The target is a LysR substrate-binding domain-containing protein from Hyphomicrobiales, possibly just one domain of it.

Target sequence: MTAGLSRHRLVVEADAHPNLMLRLLEPFAIHDVQPTRIRLDGPADGRIDPANLGGMRAEIAFVASHALAERLWARIDVMVPVRTSHLVSSALSEAAA

Starting antibody Fv, numbered sequentially along each chain (residues marked HC or LC are the antibody's, unmarked ones the target's): VH: QVQLLESGGKLVKPGGSLRLSCAASGFDIGGHRMIWIRQAPGKGLEWISYIFRFEPSPIYADSLMGRFTISRDNAKNSLYLQMNSLRTEDTAVYYCARGTPEFTSDGVVLILFAHWGQGTLVTVSS VL: DIVMTQSPLSLPVTPGEPASISCRSSQSLNSSLELSLLEWYLQKPGQSPQLLIYLASKRGSGVPDRFSGSGSGTDFTLKISRVEAEDAGVYYCMQSYGKKSTFGGGTKVEIK

Folding the sequences together gives this model.
Amino acid sequence: MTAGLSRHRLVVEADAHPNLMLRLLEPFAIHDVQPTRIRLDGPADGRIDPANLGGMRAEIAFVASHALAERLWARIDVMVPVRTSHLVSSALSEAAA
Amino acid sequence: QVQLLESGGKLVKPGGSLRLSCAASGFDIGGHRMIWIRQAPGKGLEWISYIFRFEPSPIYADSLMGRFTISRDNAKNSLYLQMNSLRTEDTAVYYCARGTPEFTSDGVVLILFAHWGQGTLVTVSS
Amino acid sequence: DIVMTQSPLSLPVTPGEPASISCRSSQSLNSSLELSLLEWYLQKPGQSPQLLIYLASKRGSGVPDRFSGSGSGTDFTLKISRVEAEDAGVYYCMQSYGKKSTFGGGTKVEIK
């Protein structure tokens, strides 16, 4: 419906792994999308429990077309450490425009 | 109008192979998550595989053990399910369904499966 | 895999009366966005399934308001306020929390 750019927030819940942050950002670099905000919350004490792997939550805010945002989402959603991921989209703020 | 039409279901012997097709009309199949679901006679629904938008690797139910391959041909606007090493437990009606991103009032974009085909029957019997 | 359990297995209903179907998951379906990733589908006799409810409580496009969903976490309910003859069929809950979606065993609603 909306033809142009929108604001997106990709919310990722994943097993904590040392290289996961880099892996999550790689698709954005490949598609020349500069995130406007990145928030990463890892395990509270930095430990990974082999019996119950510690969780990591990432939020990546960015501006893109809906089609590109869904492409980025699809690339991340299928990554092995990713348990779930959600795309949250909103129109660009008219007050900011 | 969005329509999905499965075809290719027939009687095959155990160990055989069969390719199912799902012809789509009213939309471009490459822009949507597409799935196959099956339903054994008198039983419930079982998700078996799906292919994502924009060519990430597809995923499969563990019960398939690598015997099935989902694929998409954008030029023919069709989804396929290649089934190999068929077993009697694969006897079912096979449905294809289209996943469509839907915007909620919360701004969350979800993939919803609101469009299903009519199904095609595969019978695997000696 | 997330196991989805429905009850009852069969539900005979008199037209015009309410109906209630229960669905329970083996683990919480709540996302970190506080959304319950639970859907309801209806398969009418001789037809393919159709979407009724998503996010546990939101009606799909064109779904009458006599259908309502509720619940969160592990326990969910679908209610039909006044059952009509065209509501007969098998109702399935499905979780969309995991990458591998799974369905409940189904509840057959029969019109008496």

Every structure and binding outcome here is computed, and none has been measured.

What does glycine in place of HC Ile111, in CDR-H3, do to the starting design? Predicted binding is weaker. The model cannot confidently place either antibody on the target, so no contact explains the drop, and the start remains the working design.

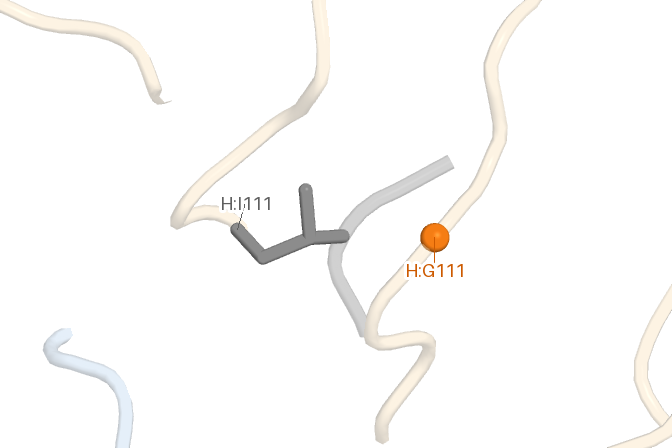
Glycine in place of HC Ile111, with no target residue near enough to draw; close-ups show old side chains gray, new ones orange and target residues blue. Dashes in these pictures mark polar contacts in a single prediction; the text goes by what most predictions agree on, which may be fewer bonds.

How does valine in place of HC Pro101, in the same loop, fare? It underperforms in silico and is dropped. Valine frees the backbone from proline's ring, but the docking stays uncertain.

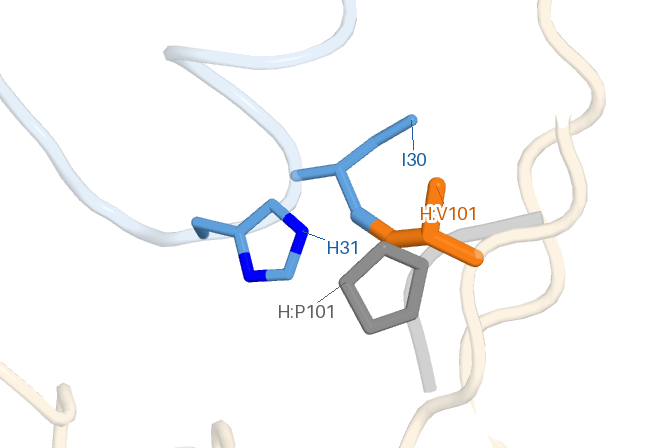
Valine in place of HC Pro101, with target Ile30 and His31.

What about asparagine in place of HC Pro101, tryptophan in place of HC Val108, histidine in place of LC Ser32 and isoleucine in place of LC Lys99? This variant is less likely to bind, by the model. With no reliable pose, the cause cannot be traced, and the working design stands.

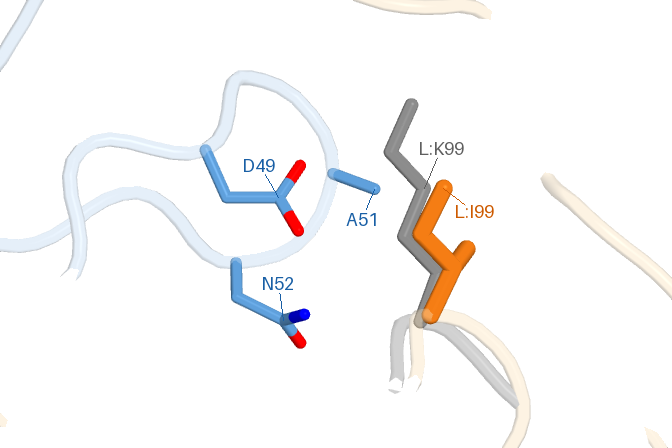
Isoleucine in place of LC Lys99, with target Asp49, Ala51 and Asn52.

What follows from tyrosine in place of HC Phe52, asparagine in place of HC Phe54, isoleucine in place of HC Val109 and glutamine in place of LC Leu33? These mutations are expected to hurt, and none is kept. There is still no dependable interface to interpret.

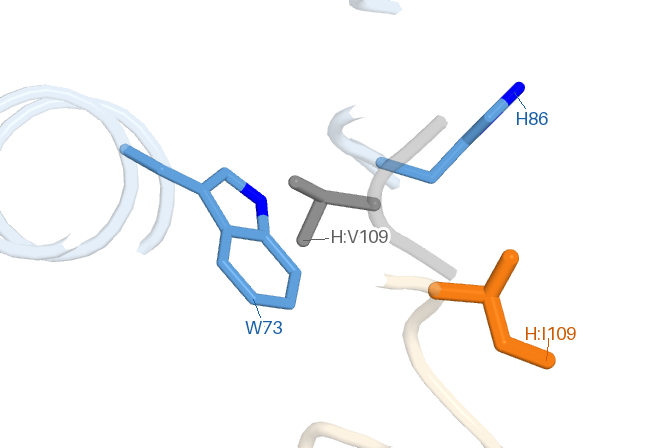
Isoleucine in place of HC Val109, with target Trp73 and His86.

And histidine in place of HC Val109, in CDR-H3? Predicted binding is far stronger, and this becomes the working design. A confident pose emerges in which HC His109 rests against Trp73 on a target helix and Leu87 on a strand. It hydrogen-bonds to Ser89 and pairs backbone to backbone with Leu87. Histidine probably suits this spot because it offers both a flat ring for packing and nitrogens for hydrogen bonding, which valine lacks.

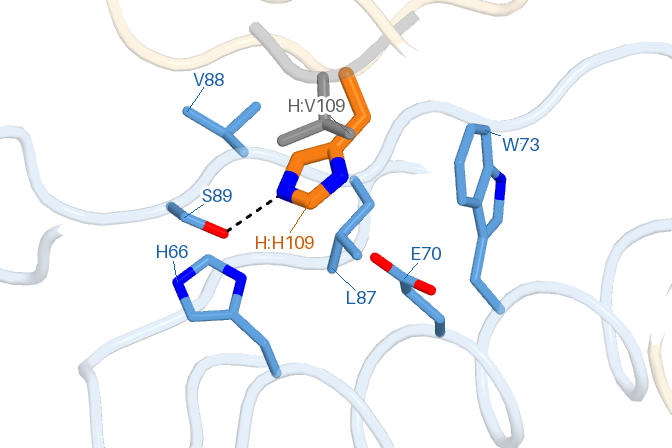
Histidine in place of HC Val109, with target Glu70, Trp73, Leu87 and Ser89.

What happens with phenylalanine in place of HC Ile59, lysine in place of HC His109, tyrosine in place of LC Leu37 and histidine in place of LC Gly98? The variant underperforms badly in silico and is discarded. The model can no longer dock it with confidence. HC Ile59 had lain against Val78, LC Leu37 against His86 and LC Gly98 just within reach of Arg83. Exchanging histidine's ring for flexible, charged lysine is a plausible cause, though added bulk at the other sites could also matter.

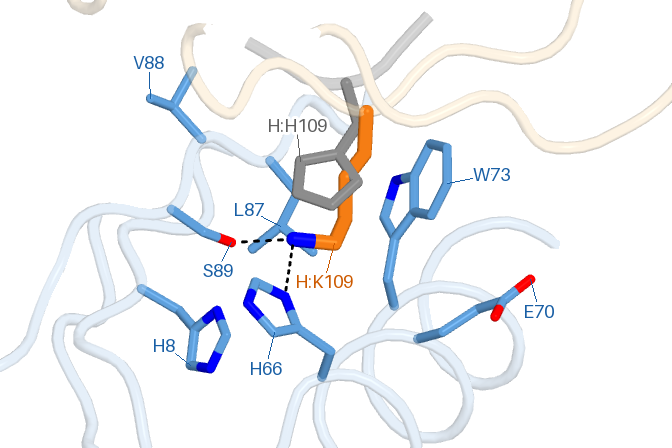
Lysine in place of HC His109, with target Glu70, Trp73, Leu87 and Ser89.

How does the design respond to threonine in place of HC Asp28, histidine in place of HC Phe52, leucine in place of HC Ser57 and valine in place of LC Asn30? The set is predicted to boost binding and is carried forward. In CDR-H2, HC Phe52 lay against Ala74 and Val78, whereas histidine meets Ala74 and Asp77, hydrogen-bonding to the latter. HC Leu57 covers Val78, which serine only grazed, a sensible nonpolar match. HC Thr28 and LC Val30 make no lasting contact. The helix contacts may explain the gain, but no mutation is tested alone.

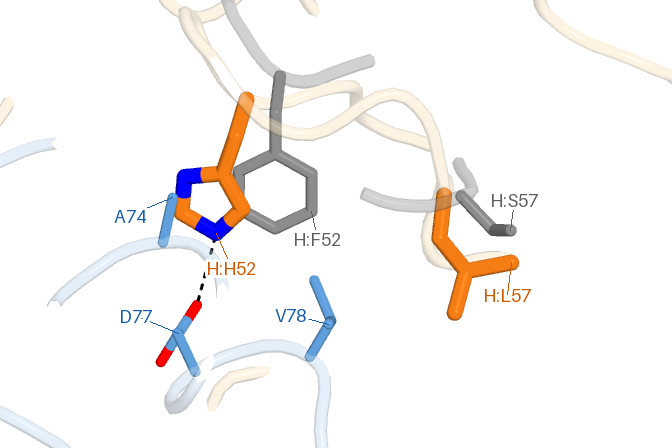
Histidine in place of HC Phe52 and leucine in place of HC Ser57, with target Ala74, Asp77 and Val78.

What comes of asparagine in place of HC Tyr50, leucine in place of HC Glu55, leucine in place of HC Ile59 and glycine in place of LC Ser31? Predicted binding is much weaker, so the working design stays. None of the new residues holds on to the target. Gone are HC Tyr50's hydrogen bond to Asp77, HC Glu55's packing against Ala74 and Val78, HC Ile59's against Val78, and LC Ser31's light touch on Glu13 and His86. Neighboring LC Ser32 also loses its hydrogen bonds to Glu13, suggesting a looser hold on helix and strands alike.

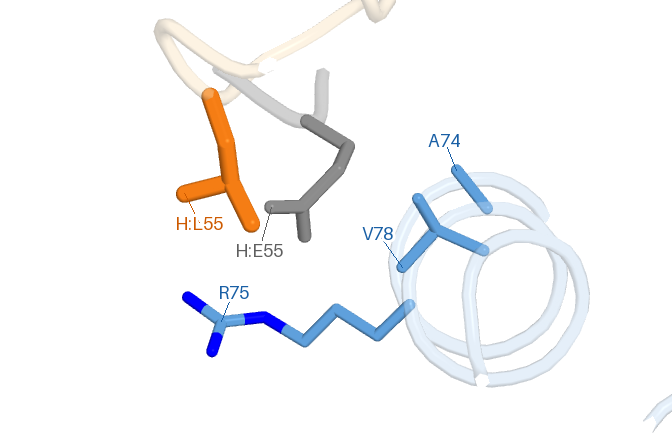
Leucine in place of HC Glu55, with target Ala74, Arg75 and Val78.

What is the effect of phenylalanine in place of HC Tyr50, phenylalanine in place of LC Ser32, threonine in place of LC Leu33 and aspartate in place of LC Tyr97? They are expected to hurt greatly and are set aside. Lacking a hydroxyl, HC Phe50 cannot hydrogen-bond to Asp77. In CDR-L1, LC Ser32 had bonded to Glu13 and Arg57; phenylalanine instead lies against Arg9, Val11, His86 and Val88. That is largely the patch LC Leu33 covered and the shorter threonine leaves. LC Asp97 trades tyrosine's bond to Glu13 for backbone hydrogen bonds with Thr84 and His86. Lost polar pairing may contribute to the fall.

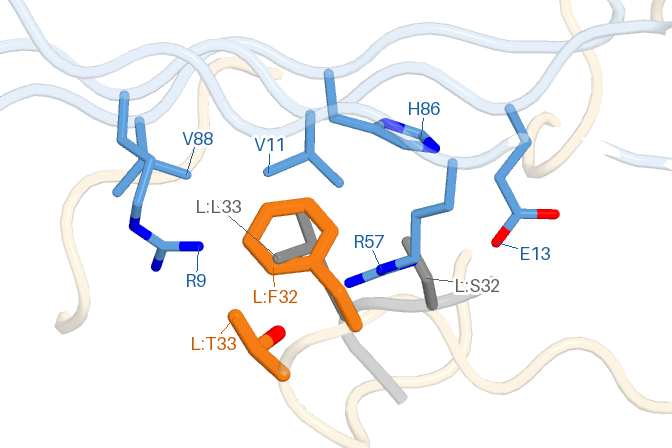
Phenylalanine in place of LC Ser32 and threonine in place of LC Leu33, with target Val11, Glu13, Arg57, His86 and Val88.

Where does the design stand with valine in place of HC Pro101, glutamine in place of HC Phe103, valine in place of HC Leu110 and threonine in place of LC Ser31? It outperforms the working design in silico and replaces it. The old HC residues had no persistent contact. Now HC Val101 sits against Glu70 and Trp73, HC Gln103 brushes His66 and Ser89, and HC Val110 brushes Trp73. LC Thr31, a methyl group larger than serine, nestles against Thr84 and His86 and hydrogen-bonds to His86. These gains apparently outweigh the loss of hydrogen bonds from HC Tyr50 and HC His52 to Asp77. HC Val101 underperformed on the starting design, so either its value depends on context or its companions supply the benefit.

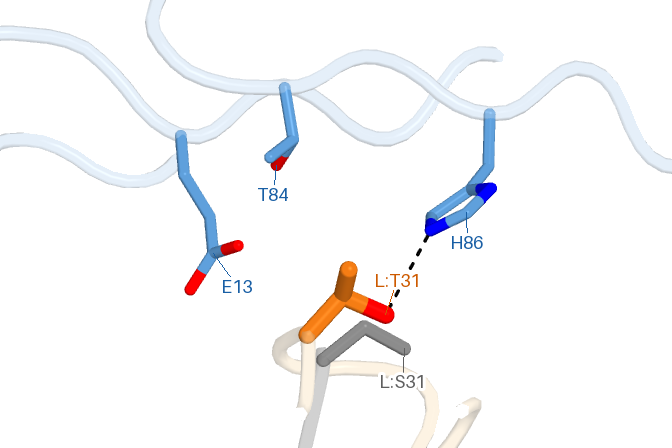
Threonine in place of LC Ser31, with target Glu13, Thr84 and His86.

How does phenylalanine in place of LC Leu37, in CDR-L1, compare? It is predicted to diminish binding and is not kept. Both side chains lie against His86, but elsewhere HC Arg53 leaves Trp73 and Ala74, and HC Val101 leaves Glu70, while HC His52 regains Ala74 and Asp77. The larger ring may shift how the antibody sits.

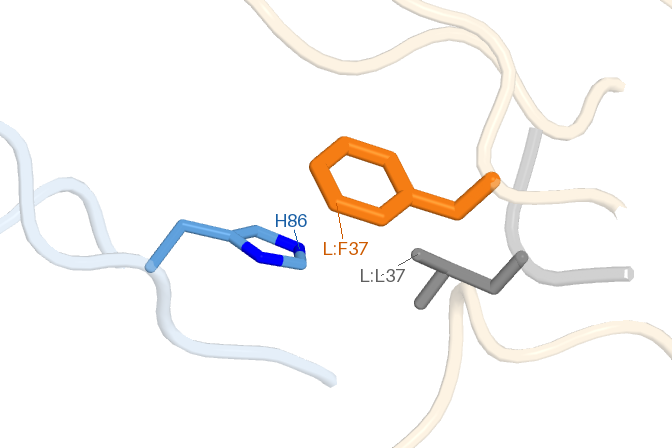
Phenylalanine in place of LC Leu37, with target His86.

What results from serine in place of HC Leu57, valine in place of HC His109, serine in place of LC Thr31 and glycine in place of LC Glu34? By the model, this variant is less likely to bind, and the working design holds. HC Val109 keeps the packing and backbone pairing but cannot make histidine's hydrogen bonds to Glu70 and Ser89. LC Ser31 loses Thr84 and the hydrogen bond to His86. HC Ser57 still reaches Val78, and LC position 34 makes no stable contact either way. The missing hydrogen bonds are a likely cost, though the pose survives without histidine.

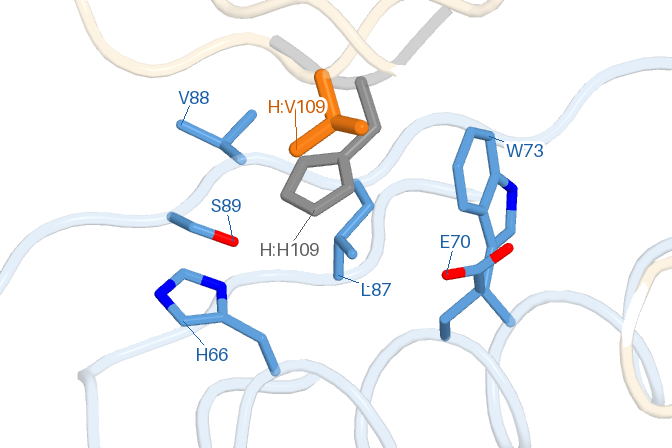
Valine in place of HC His109, with target Glu70, Trp73, Leu87 and Ser89.

What do glutamate in place of HC Phe54, arginine in place of HC Gly107, glycine in place of HC Val108 and histidine in place of LC Ser32 do? Predicted binding becomes far weaker, and they are dropped. No reliable pose remains. HC Phe54 had covered Arg71 and Ala74, HC Gly107 had paired with Ser89's backbone, HC Val108 had lain against Val88, and LC Ser32 had bonded to Glu13 and Arg57. Removing nonpolar packing and crowding small positions could each contribute.

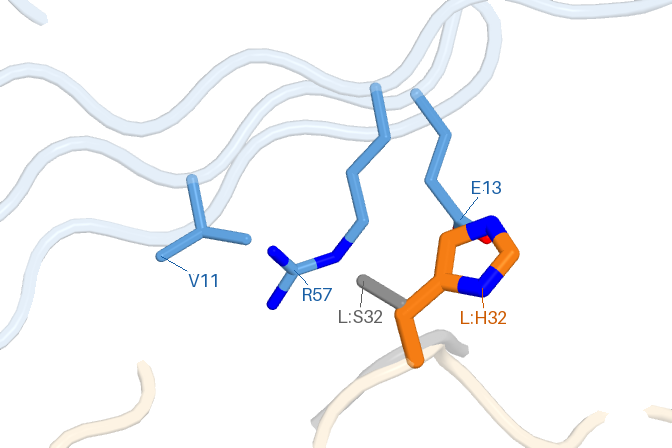
Histidine in place of LC Ser32, with target Val11, Glu13 and Arg57.

What about glycine in place of HC Arg33, in CDR-H1? Predicted binding is about the same, and the working design is retained. The salt bridge to Asp77 disappears, but HC Arg53 switches its own from Glu70 to Asp77, and HC His52 moves against Asp77 too. These neighbors seem to compensate.

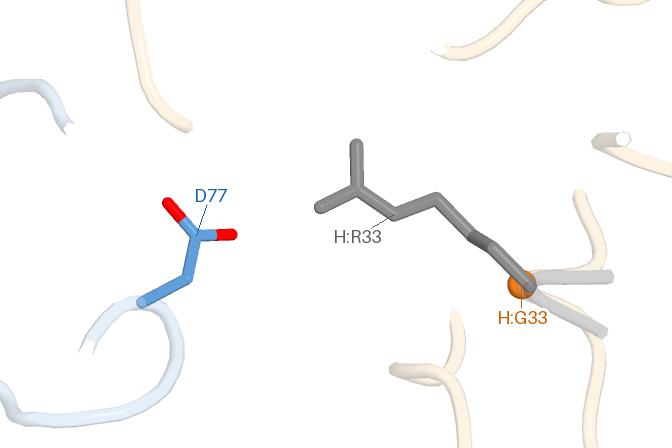
Glycine in place of HC Arg33, with target Asp77.

How do tyrosine in place of HC His52, asparagine in place of HC His109, asparagine in place of LC Ser36 and serine in place of LC Gly98 fare? They perform about equally in silico and are not adopted. HC Asn109 preserves the contacts with Trp73, Leu87 and Ser89 and hydrogen-bonds to His66 instead of Glu70, so an amide appears able to stand in for the ring. HC Tyr52 adds Ala74 and a hydrogen bond to Asp77, while HC Arg53 withdraws from Trp73 and Ala74. LC Asn36 makes no lasting contact, and LC Ser98 only skims Arg83.

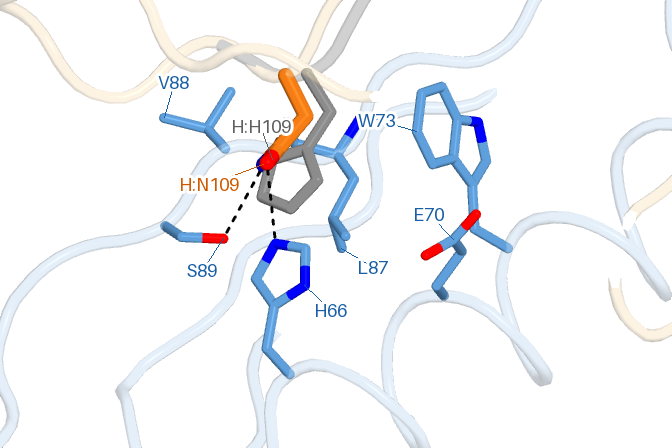
Asparagine in place of HC His109, with target His66, Glu70, Trp73, Leu87 and Ser89.

What happens with tyrosine in place of HC Gly107, threonine in place of HC His109, glutamine in place of LC Thr31 and tyrosine in place of LC Lys99? Together they are predicted to diminish binding sharply, and the working design stays. The model loses confidence in the pose. Both HC mutations fall where CDR-H3 paired with the target strand, and LC Thr31 had held His86. In CDR-L3, LC Lys99 had hydrogen-bonded to the backbone of Asp77, Met79 and Val82 at the helix's end, an arrangement tyrosine is unlikely to reproduce. The blame cannot be apportioned.

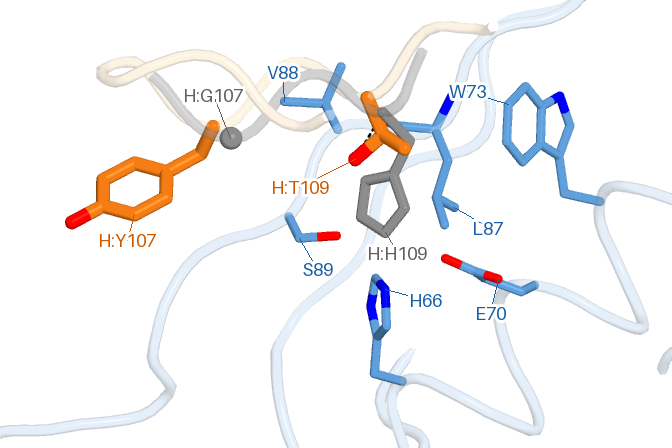
Threonine in place of HC His109 and tyrosine in place of HC Gly107, with target Trp73, Leu87, Val88 and Ser89.

The best design comes from round ten and far outperforms the start in silico. It carries HC Thr28, HC His52, HC Leu57, HC Val101, HC Gln103, HC His109, HC Val110, LC Val30 and LC Thr31.

Final sequence: VH: QVQLLESGGKLVKPGGSLRLSCAASGFTIGGHRMIWIRQAPGKGLEWISYIHRFEPLPIYADSLMGRFTISRDNAKNSLYLQMNSLRTEDTAVYYCARGTVEQTSDGVHVILFAHWGQGTLVTVSS VL: DIVMTQSPLSLPVTPGEPASISCRSSQSLVTSLELSLLEWYLQKPGQSPQLLIYLASKRGSGVPDRFSGSGSGTDFTLKISRVEAEDAGVYYCMQSYGKKSTFGGGTKVEIK

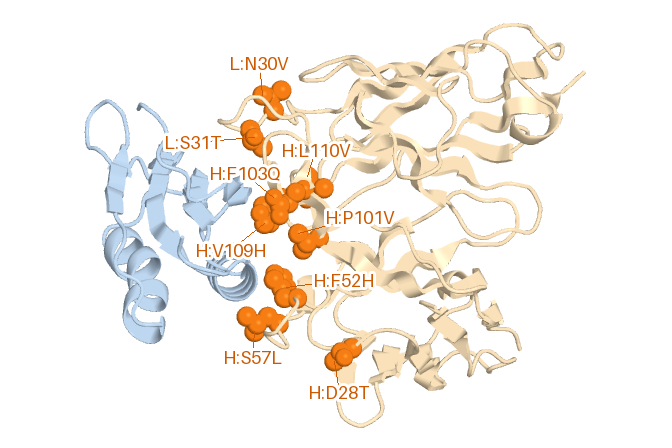
The final complex, with the target pale blue, the antibody pale orange and side chains that differ from the start as orange spheres.

The predictions favor a binder that holds the Glu70 to Val78 helix and the neighboring strands together. The clearest preference is at HC position 109, for a side chain that packs between Trp73 and Leu87 and hydrogen-bonds to Ser89: histidine, or apparently asparagine. Beside it, HC Gly107 pairs with the strand and HC Val108 covers Val88. Along the helix, the favored design offers nonpolar packing from HC Phe54, HC Leu57, HC Val101 and HC Ile111, and positive charge for Glu70 and Asp77, though HC Arg33 is dispensable. LC Lys99 caps the helix's end. On the strands, it uses small hydroxyl residues, LC Thr31 for His86 and LC Ser32 for Glu13 and Arg57, with leucines around His86.

The predictions disfavor phenylalanine at LC position 37. Less certainly, since these mutations come in groups, they argue against bulk at HC position 107 or LC position 32, lysine or threonine at HC position 109, and stripping away the side chains that cover Ala74, Val78 and Val88.